# Mutational analysis of a minibinder against an iridovirus sulfhydryl oxidase

Target, the sulfhydryl oxidase of Singapore grouper iridovirus: MCLSIKMQRRYSVESKLSVKNASLLEGGGFGPHGFGPAMWFTFHTGAAAQACKGGSLTASEHEAWEHFIRSMWVCIPCQTCSVHFKNMLRDIDFTLVCTGIDVFKLSVDMHNRVNTRLNKPCMSLEKAKRLYGLDTKTGPPVVVSYRARLFQ

Starting binder, 69 residues in three helices: MTNEEIAEEIWPEIKEQLKRYLDKGPRAEFAEILGLPPDSSDDEVIEKGREFHMAFMLAFLSEIEKRSQ

The two are predicted to dock like this:
Amino acid sequence: MCLSIKMQRRYSVESKLSVKNASLLEGGGFGPHGFGPAMWFTFHTGAAAQACKGGSLTASEHEAWEHFIRSMWVCIPCQTCSVHFKNMLRDIDFTLVCTGIDVFKLSVDMHNRVNTRLNKPCMSLEKAKRLYGLDTKTGPPVVVSYRARLFQ
Amino acid sequence: MTNEEIAEEIWPEIKEQLKRYLDKGPRAEFAEILGLPPDSSDDEVIEKGREFHMAFMLAFLSEIEKRSQ
Repeated sequence: MCLSIKMQRRYSVESKLSVKNASLLEGGGFGPHGFGPAMWFTFHTGAAAQACKGGSLTASEHEAWEHFIRSMWVCIPCQTCSVHFKNMLRDIDFTLVCTGIDVFKLSVDMHNRVNTRLNKPCMSLEKAKRLYGLDTKTGPPVVVSYRARLFQ
Repeated sequence: MTNEEIAEEIWPEIKEQLKRYLDKGPRAEFAEILGLPPDSSDDEVIEKGREFHMAFMLAFLSEIEKRSQ
């Protein structure tokens, strides 16, 4: 009974989302009208929300972010894209992801790596911060390079 | 909790971050990234963001659930 109810509920939800997801996925993975825009929006927006809380990630938050990022490949509809995303994870040292800003910077770096592979434009971290509501005001630039911790 | 309920529980935090974008960021450029006209209203941007959030979260949660069985 519980399994049948779960399968019936799951089928109904998936049918509704499959119609919307089919429209979003028509671009083949990371295209402007495919699954990619929804994935990146959720990742960047969630990371920006974490960054707005300030401070260091708690141990629980760090674990949750690491698990989420490591698992995202499972829902990428393009097999080739999914494998490339999974392979990208090998180069990430999650012990260097200490703050919400670090999570956001990682999300931008991963998006740029995907776009480079797809011959799509990349976005600077400063422009991405401005777009997602981080550092949208003119002020003294932060000259301390946190980029070395995420790219190296 | 169902996957829909999980996604709905998270949505308020995503929505609040979208409101920060609309208040502080370059709204026209952000609307275009979502596939919307650059002069889209706040409500239209929020609705598109909800569509993106729900589409991704439900697809992701479905695949995680399938692979955990």

The target site is mostly helical. Phe35, Ala38, Met39, Phe68, Met72 and Cys75 form a hydrophobic patch facing binder helix 3, while target Phe41, Thr45, Leu131 and Tyr132 face helices 1 and 2. An adjoining target loop runs from Gly133 to Val142.

All structures and binding effects described here are computed, and none has been tested experimentally. Each variant is built on and compared with the baseline, the best design up to that point.

## 1. N3P

Predicted affinity rises with N3P, which becomes the baseline. Binder Asn3, at the start of helix 1, only grazes target Arg10, and the proline has no lasting target contact. The binding pose shifts, but the contacts do not explain the gain.

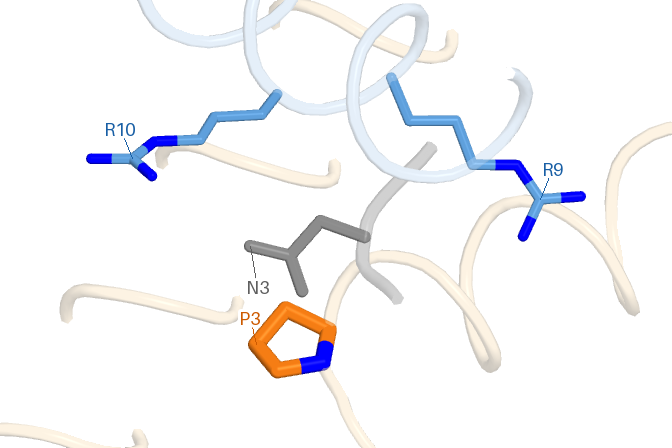
N3P near target Arg9 and Arg10, with the old side chain in gray, the new one in orange and target residues in blue. Only one of the repeated predictions is pictured each time, with dashes for its possible hydrogen bonds; only those that persist from model to model count as bonds in the text.

## 2. F52A

F52A is strongly disfavored by the calculation and is discarded. Binder Phe52, in helix 3, rests against target Pro37, Ala38 and Phe41. Alanine keeps the last two in an altered pose but loses Pro37. A methyl group probably buries too little of this hydrophobic surface to replace a ring.

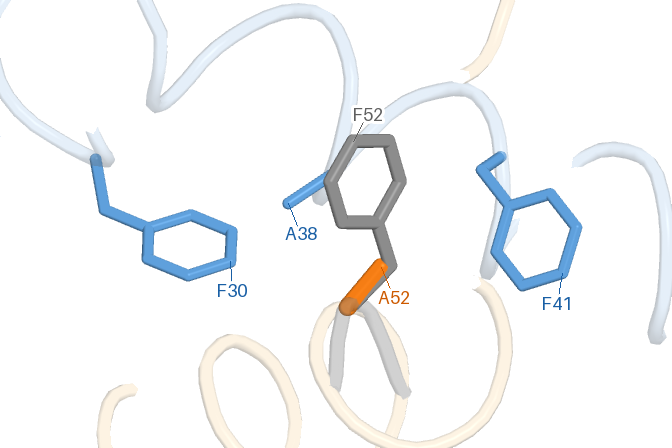
F52A with target Phe30, Ala38 and Phe41, the old binder superimposed on the new pose.

## 3. R20P

With R20P, computed binding goes down, and the baseline stands. Arg20 in binder helix 1 lies against target Cys52, whereas proline merely brushes target Pro140. The binder moves, and its Phe60 loses target Val74. Both the loss of a long side chain and proline's tendency to distort a helix may contribute.

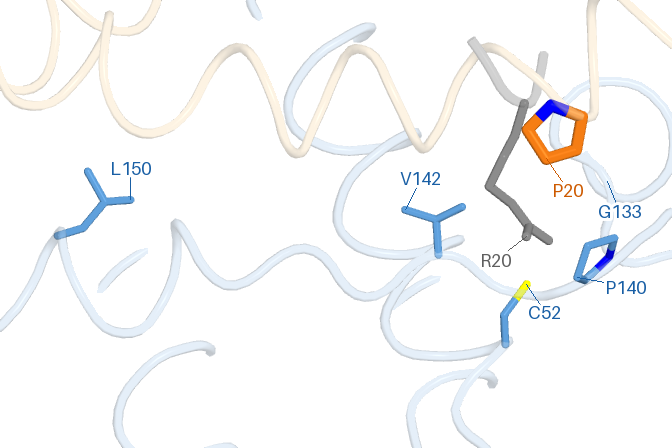
R20P with target Cys52, Gly133 and Pro140.

## 4. E4L

E4L leaves predicted affinity about level and is not kept. Glu4 in binder helix 1 has no stable partner on the target, while leucine meets target Tyr11 in a shifted pose. An added hydrophobic contact outside the main site does not necessarily improve a design.

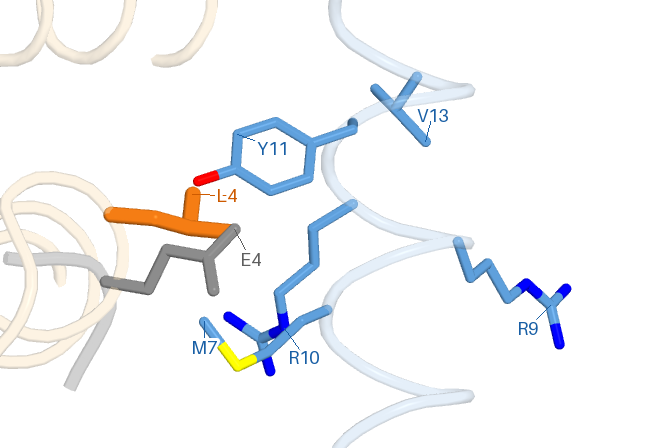
E4L near target Met7, Tyr11 and Val13.

## 5. Y21I/E29W/F30L

Predicted affinity falls sharply with Y21I/E29W/F30L, so the set is dropped. In the baseline, Tyr21 of binder helix 1 contacts target Thr45 and Tyr132. In helix 2, Glu29 forms a salt bridge to target Lys127 and touches Leu131, and binder Phe30 covers target Phe41, Leu131 and Tyr132.

The variant cannot be placed reliably, so its contacts are unknown. It removes a charge and reshapes much of this face at once, and no single mutation can be blamed.

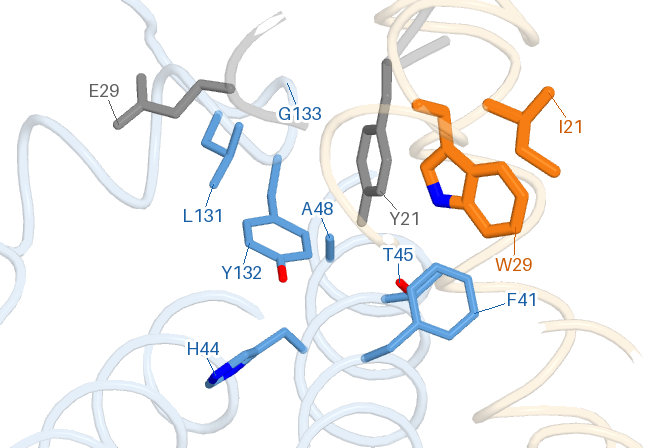
Y21I and E29W near target Thr45, Leu131 and Tyr132, with the variant superimposed on the earlier pose.

## 6. H53N/A55S/L58Q

The calculation strongly disfavors H53N/A55S/L58Q, leaving the baseline unchanged. All three lie in binder helix 3. Asn53 skims target Thr42, where histidine skims both Phe41 and Thr42, and positions 55 and 58 have no steady contact before or after. The pose shifts, however, and binder Ile14 and Gln17 both lose target Thr45. The polar substitutions may act indirectly, by changing how the helices sit.

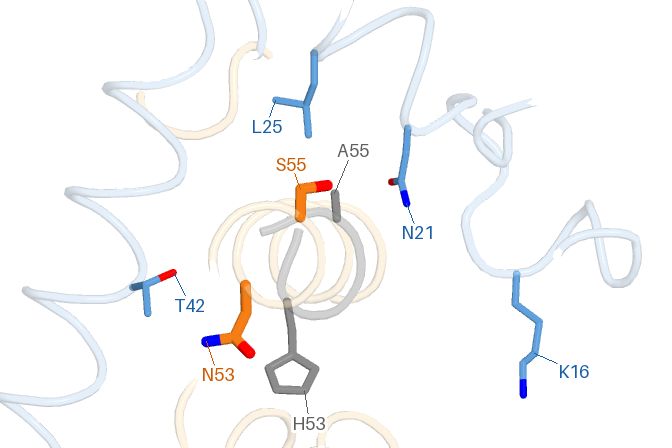
H53N and A55S near target Asn21, Leu25 and Thr42.

## 7. F56L

Computed binding goes down steeply with F56L, and phenylalanine stays. From binder helix 3, Phe56 reaches target Phe35, Ala38, Met39, Thr42, Phe68, Met72 and Cys75. The leucine variant has no dependable pose. Hydrophobicity alone appears insufficient in this pocket, which probably needs the size and flat shape of the ring.

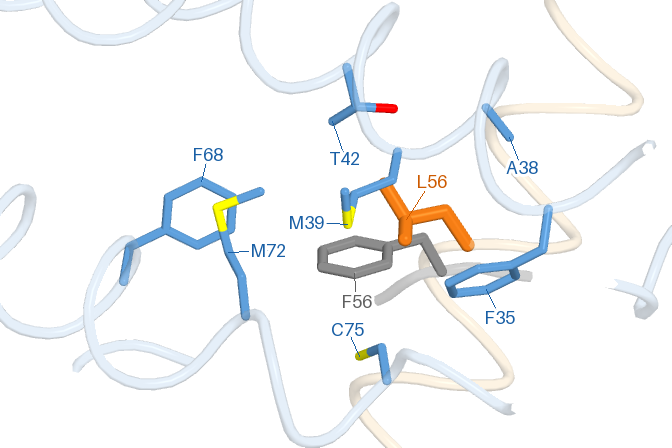
F56L among target Phe35, Met39, Phe68 and Met72.

## 8. Q17S/H53R/A55G

Q17S/H53R/A55G brings a large fall in predicted affinity and is set aside. Gln17 in binder helix 1 spans target Thr45, Ala48 and Ala49, but the shorter serine hardly reaches Ala49. In helix 3, Arg53 contacts target Phe41 and Thr42 and hydrogen-bonds to Thr45, while binder Gly55 grazes target Asn21.

In the shifted pose, binder Tyr21 gains a hydrogen bond to the backbone of target Thr45, and binder Ile14 loses that residue. Lost packing, or a helix loosened by glycine, may outweigh the new bonds.

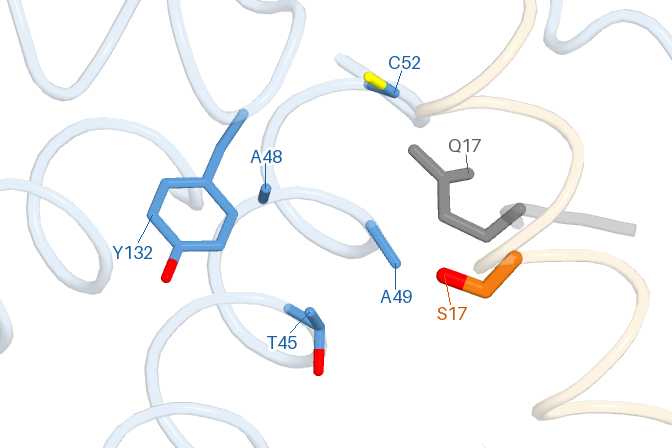
Q17S with target Thr45, Ala48 and Ala49.

## 9. K24R/F30M/E65K

K24R/F30M/E65K is favored by the calculation, and all three mutations enter the baseline. Binder Lys24 in helix 1 and Glu65 in helix 3 have no persistent target contacts. Arg24 now lightly touches target Gly133, Thr136 and Gly139, and binder Lys65 meets the oppositely charged target Glu14. In helix 2, the flexible Met30 retains phenylalanine's contacts with target Phe41, Leu131 and Tyr132.

The pose also changes, bringing binder Thr2 onto target Val13 and binder Leu58 onto target Leu17 and Asn21. The gain cannot be assigned to one mutation.

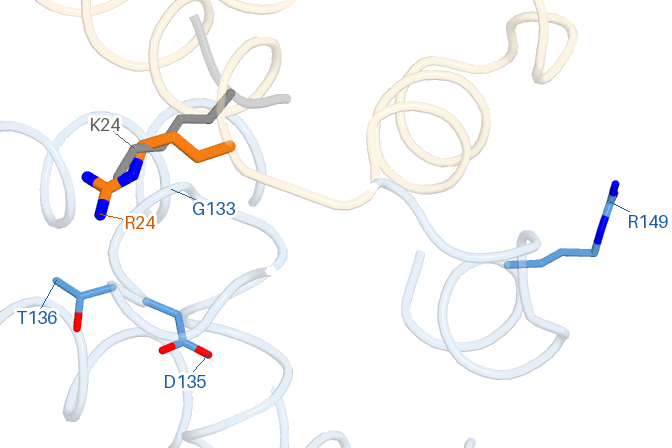
K24R beside target Gly133, Asp135 and Thr136.

## 10. Q17L/F56H/L58M

With Q17L/F56H/L58M, computed binding drops far below the baseline, which is retained. Binder Gln17 lies along target Thr45, Ala48 and Ala49 and hydrogen-bonds to the Tyr132 backbone, a bond that a leucine side chain cannot make. Binder Phe56 fills the hydrophobic pocket, and Leu58 contacts target Leu17 and Asn21.

No reliable pose emerges for the variant. A polar histidine in the pocket is a plausible cause, consistent with the sensitivity seen in F56L, but its effect is not isolated.

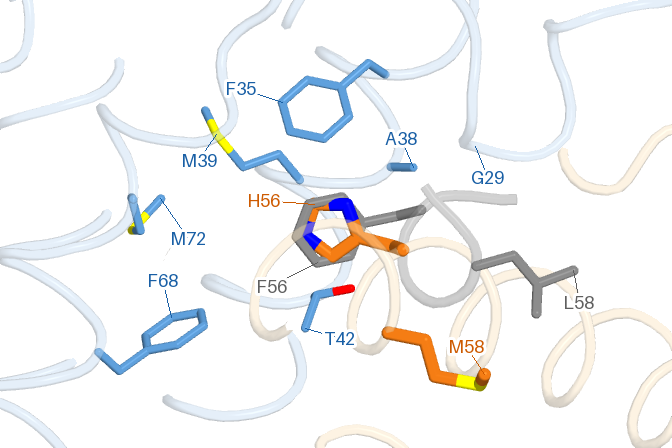
F56H and L58M near target Phe35, Met39, Phe68 and Met72.

## 11. R20H/M30A/I64V

R20H/M30A/I64V is heavily disfavored by the calculation and is not adopted. Binder position 20 exchanges target Cys52 for packing and a backbone hydrogen bond at Gly133. Binder Ala30 loses methionine's contacts with target Phe41, Leu131 and Tyr132. In helix 3, Ile64 grazes target Ser71 and Val74, and valine only the latter.

As the pose shifts, binder Thr2, Leu58 and Lys65 also lose contacts. The gap left at position 30 is a likely contributor, though the three effects cannot be separated.

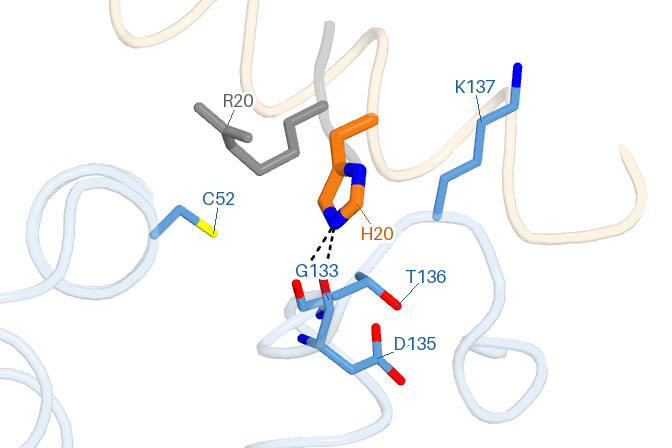
R20H with target Cys52, Gly133 and Asp135.

## 12. M1V/I6W/E51D

Computed binding is essentially unchanged by M1V/I6W/E51D, and the baseline stays. At the binder's N-terminus, Val1 loses methionine's faint contacts with target Tyr11 and Val13, and Trp6 in helix 1 loses isoleucine's packing with target Met7 and Tyr11. In helix 3, shortening Glu51 trades a salt bridge to target Lys20 for contact with Leu24.

Binder Arg24 gains a hydrogen bond to the target Asp135 backbone, while binder Thr2 leaves target Val13. These peripheral changes either matter little or cancel out.

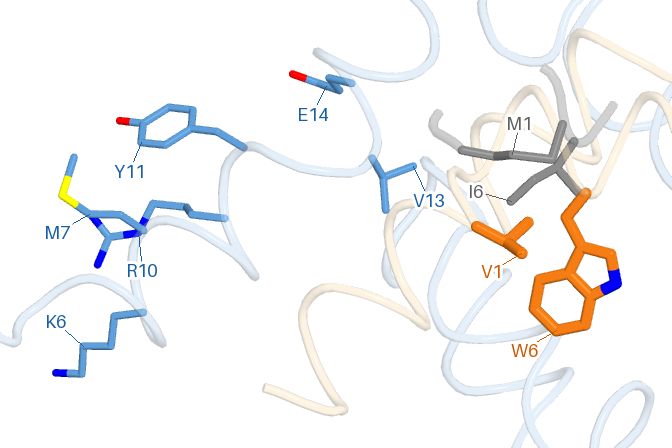
I6W and M1V near target Met7, Tyr11 and Val13.

## 13. F60T

F60T lowers predicted affinity greatly and is rejected. Binder Phe60, one helical turn from Phe56, contacts target Met7, Phe68, Ser71, Met72, Val74 and Cys75. With threonine, the binder's placement becomes uncertain. This small, polar side chain probably cannot cover such a broad, largely nonpolar surface.

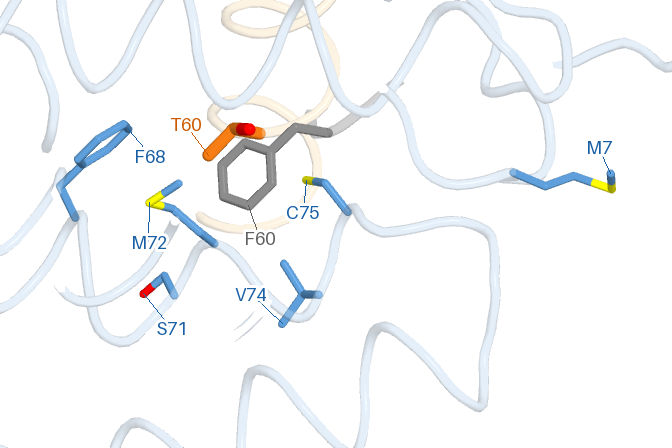
F60T with target Phe68, Ser71, Met72, Val74 and Cys75.

## 14. P3G/P26R/H53F

Computed binding goes up with P3G/P26R/H53F, giving a new baseline. Pro26 in binder helix 2 scarcely reaches target Arg130. Arginine hydrogen-bonds to that residue's backbone, forms a salt bridge with target Asp135 and lies against Pro141 and Val142. Binder Phe53 settles onto target Thr42, which histidine only skims, and binder position 3 still grazes target Val13.

Binder Tyr21 and Arg24 gain hydrogen bonds to the target backbone at Leu131 and Gly133, respectively, while binder Leu58 and Lys65 lose target Asn21 and Glu14. Closer engagement of the loop may help, but the credit belongs to the set.

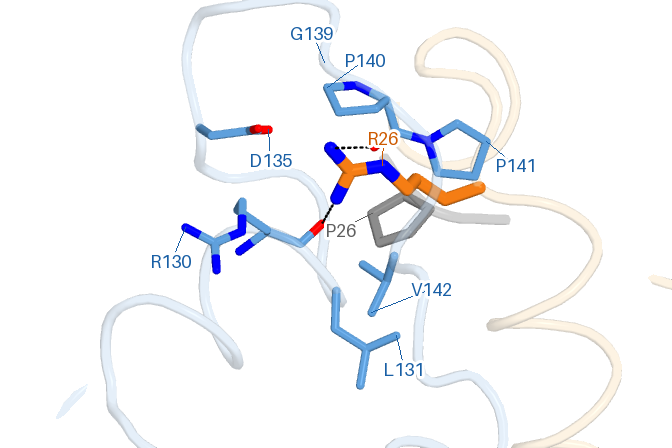
P26R with target Arg130, Asp135, Pro141 and Val142.

## 15. Y21I

The calculation favors Y21I, and it is carried forward. Binder Tyr21 contacts target Leu131 and Tyr132 and hydrogen-bonds to the Leu131 backbone. Isoleucine keeps only Tyr132, but binder Ile14 gains target Phe41. The smaller side chain may let helix 1 seat better, outweighing the lost bond. The result of variant 5 therefore probably reflects its other mutations or its different background.

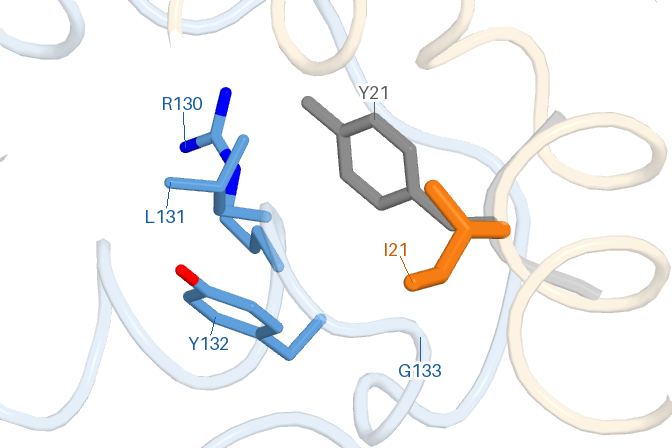
Y21I beside target Leu131 and Tyr132.

## 16. R26Q/A28S/R67Y

Predicted affinity holds roughly steady with R26Q/A28S/R67Y, which is not retained. Binder Gln26 rests on target Arg130 and Leu131. It gives up arginine's backbone hydrogen bond and its salt bridge to target Asp135, but also removes a positive charge close to Arg130, so the effects may offset each other.

Position 28 in binder helix 2 stays out of contact, and Tyr67 in helix 3 meets target Trp73 and Val74 as arginine does. The pose shifts, and binder Arg24 loses its bond to the target Asp135 backbone.

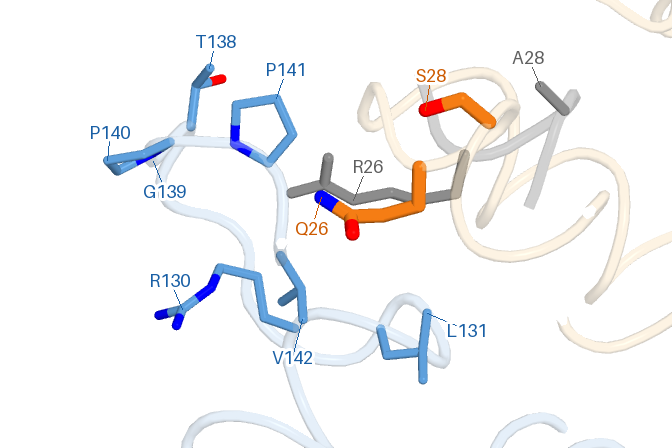
R26Q and A28S near target Arg130, Leu131 and Pro141.

## 17. L18Y

Predicted affinity falls with L18Y, so leucine remains. Both side chains reach target Phe41 from binder helix 1, but with tyrosine, binder Ile14 loses its own contact with that ring. The bulkier residue probably crowds an already well-filled space.

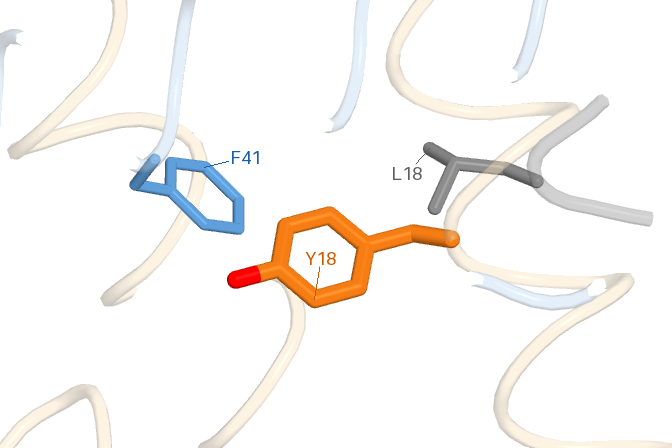
L18Y with target Phe41.

## Final design and requirements of the site

The best design is variant 15, which differs from the start by N3G/Y21I/K24R/P26R/F30M/H53F/E65K. Its predicted affinity is far higher than that of the starting binder, and its interface is modeled with confidence.

Final sequence: MTGEEIAEEIWPEIKEQLKRILDRGRRAEMAEILGLPPDSSDDEVIEKGREFFMAFMLAFLSEIKKRSQ

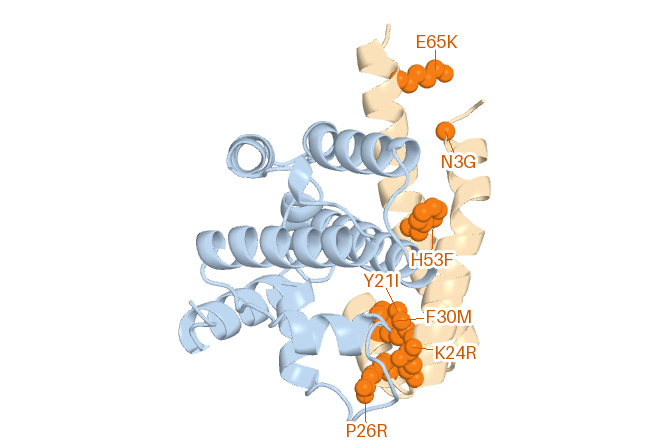
The final complex, with the target in pale blue, the binder in pale orange and side chains that differ from the start as orange spheres.

The predictions favor a row of phenylalanines at binder positions 52, 56 and 60, covering the target's hydrophobic surface from Pro37 and Phe41 across to Phe68 and Cys75. This is the firmest finding, since a single smaller replacement at each position sharply reduces computed binding.

Around target Phe41 and Tyr132, they favor fitted nonpolar side chains on the binder: leucine over tyrosine at 18, isoleucine over tyrosine at 21, and Ile14 kept in contact. Methionine or phenylalanine at 30 and glutamine at 17 also appear suitable, although that evidence comes from combined mutations.

At the rim, the favored design places binder Arg20 against target Cys52 and directs binder Arg24 and Arg26 toward target Asp135 and the nearby backbone, though Arg26 seems replaceable. The predictions argue against shrinking the aromatic anchors, placing proline at binder position 20 or crowding target Phe41, and they show little reward for an extra hydrophobic contact near the target's N-terminus.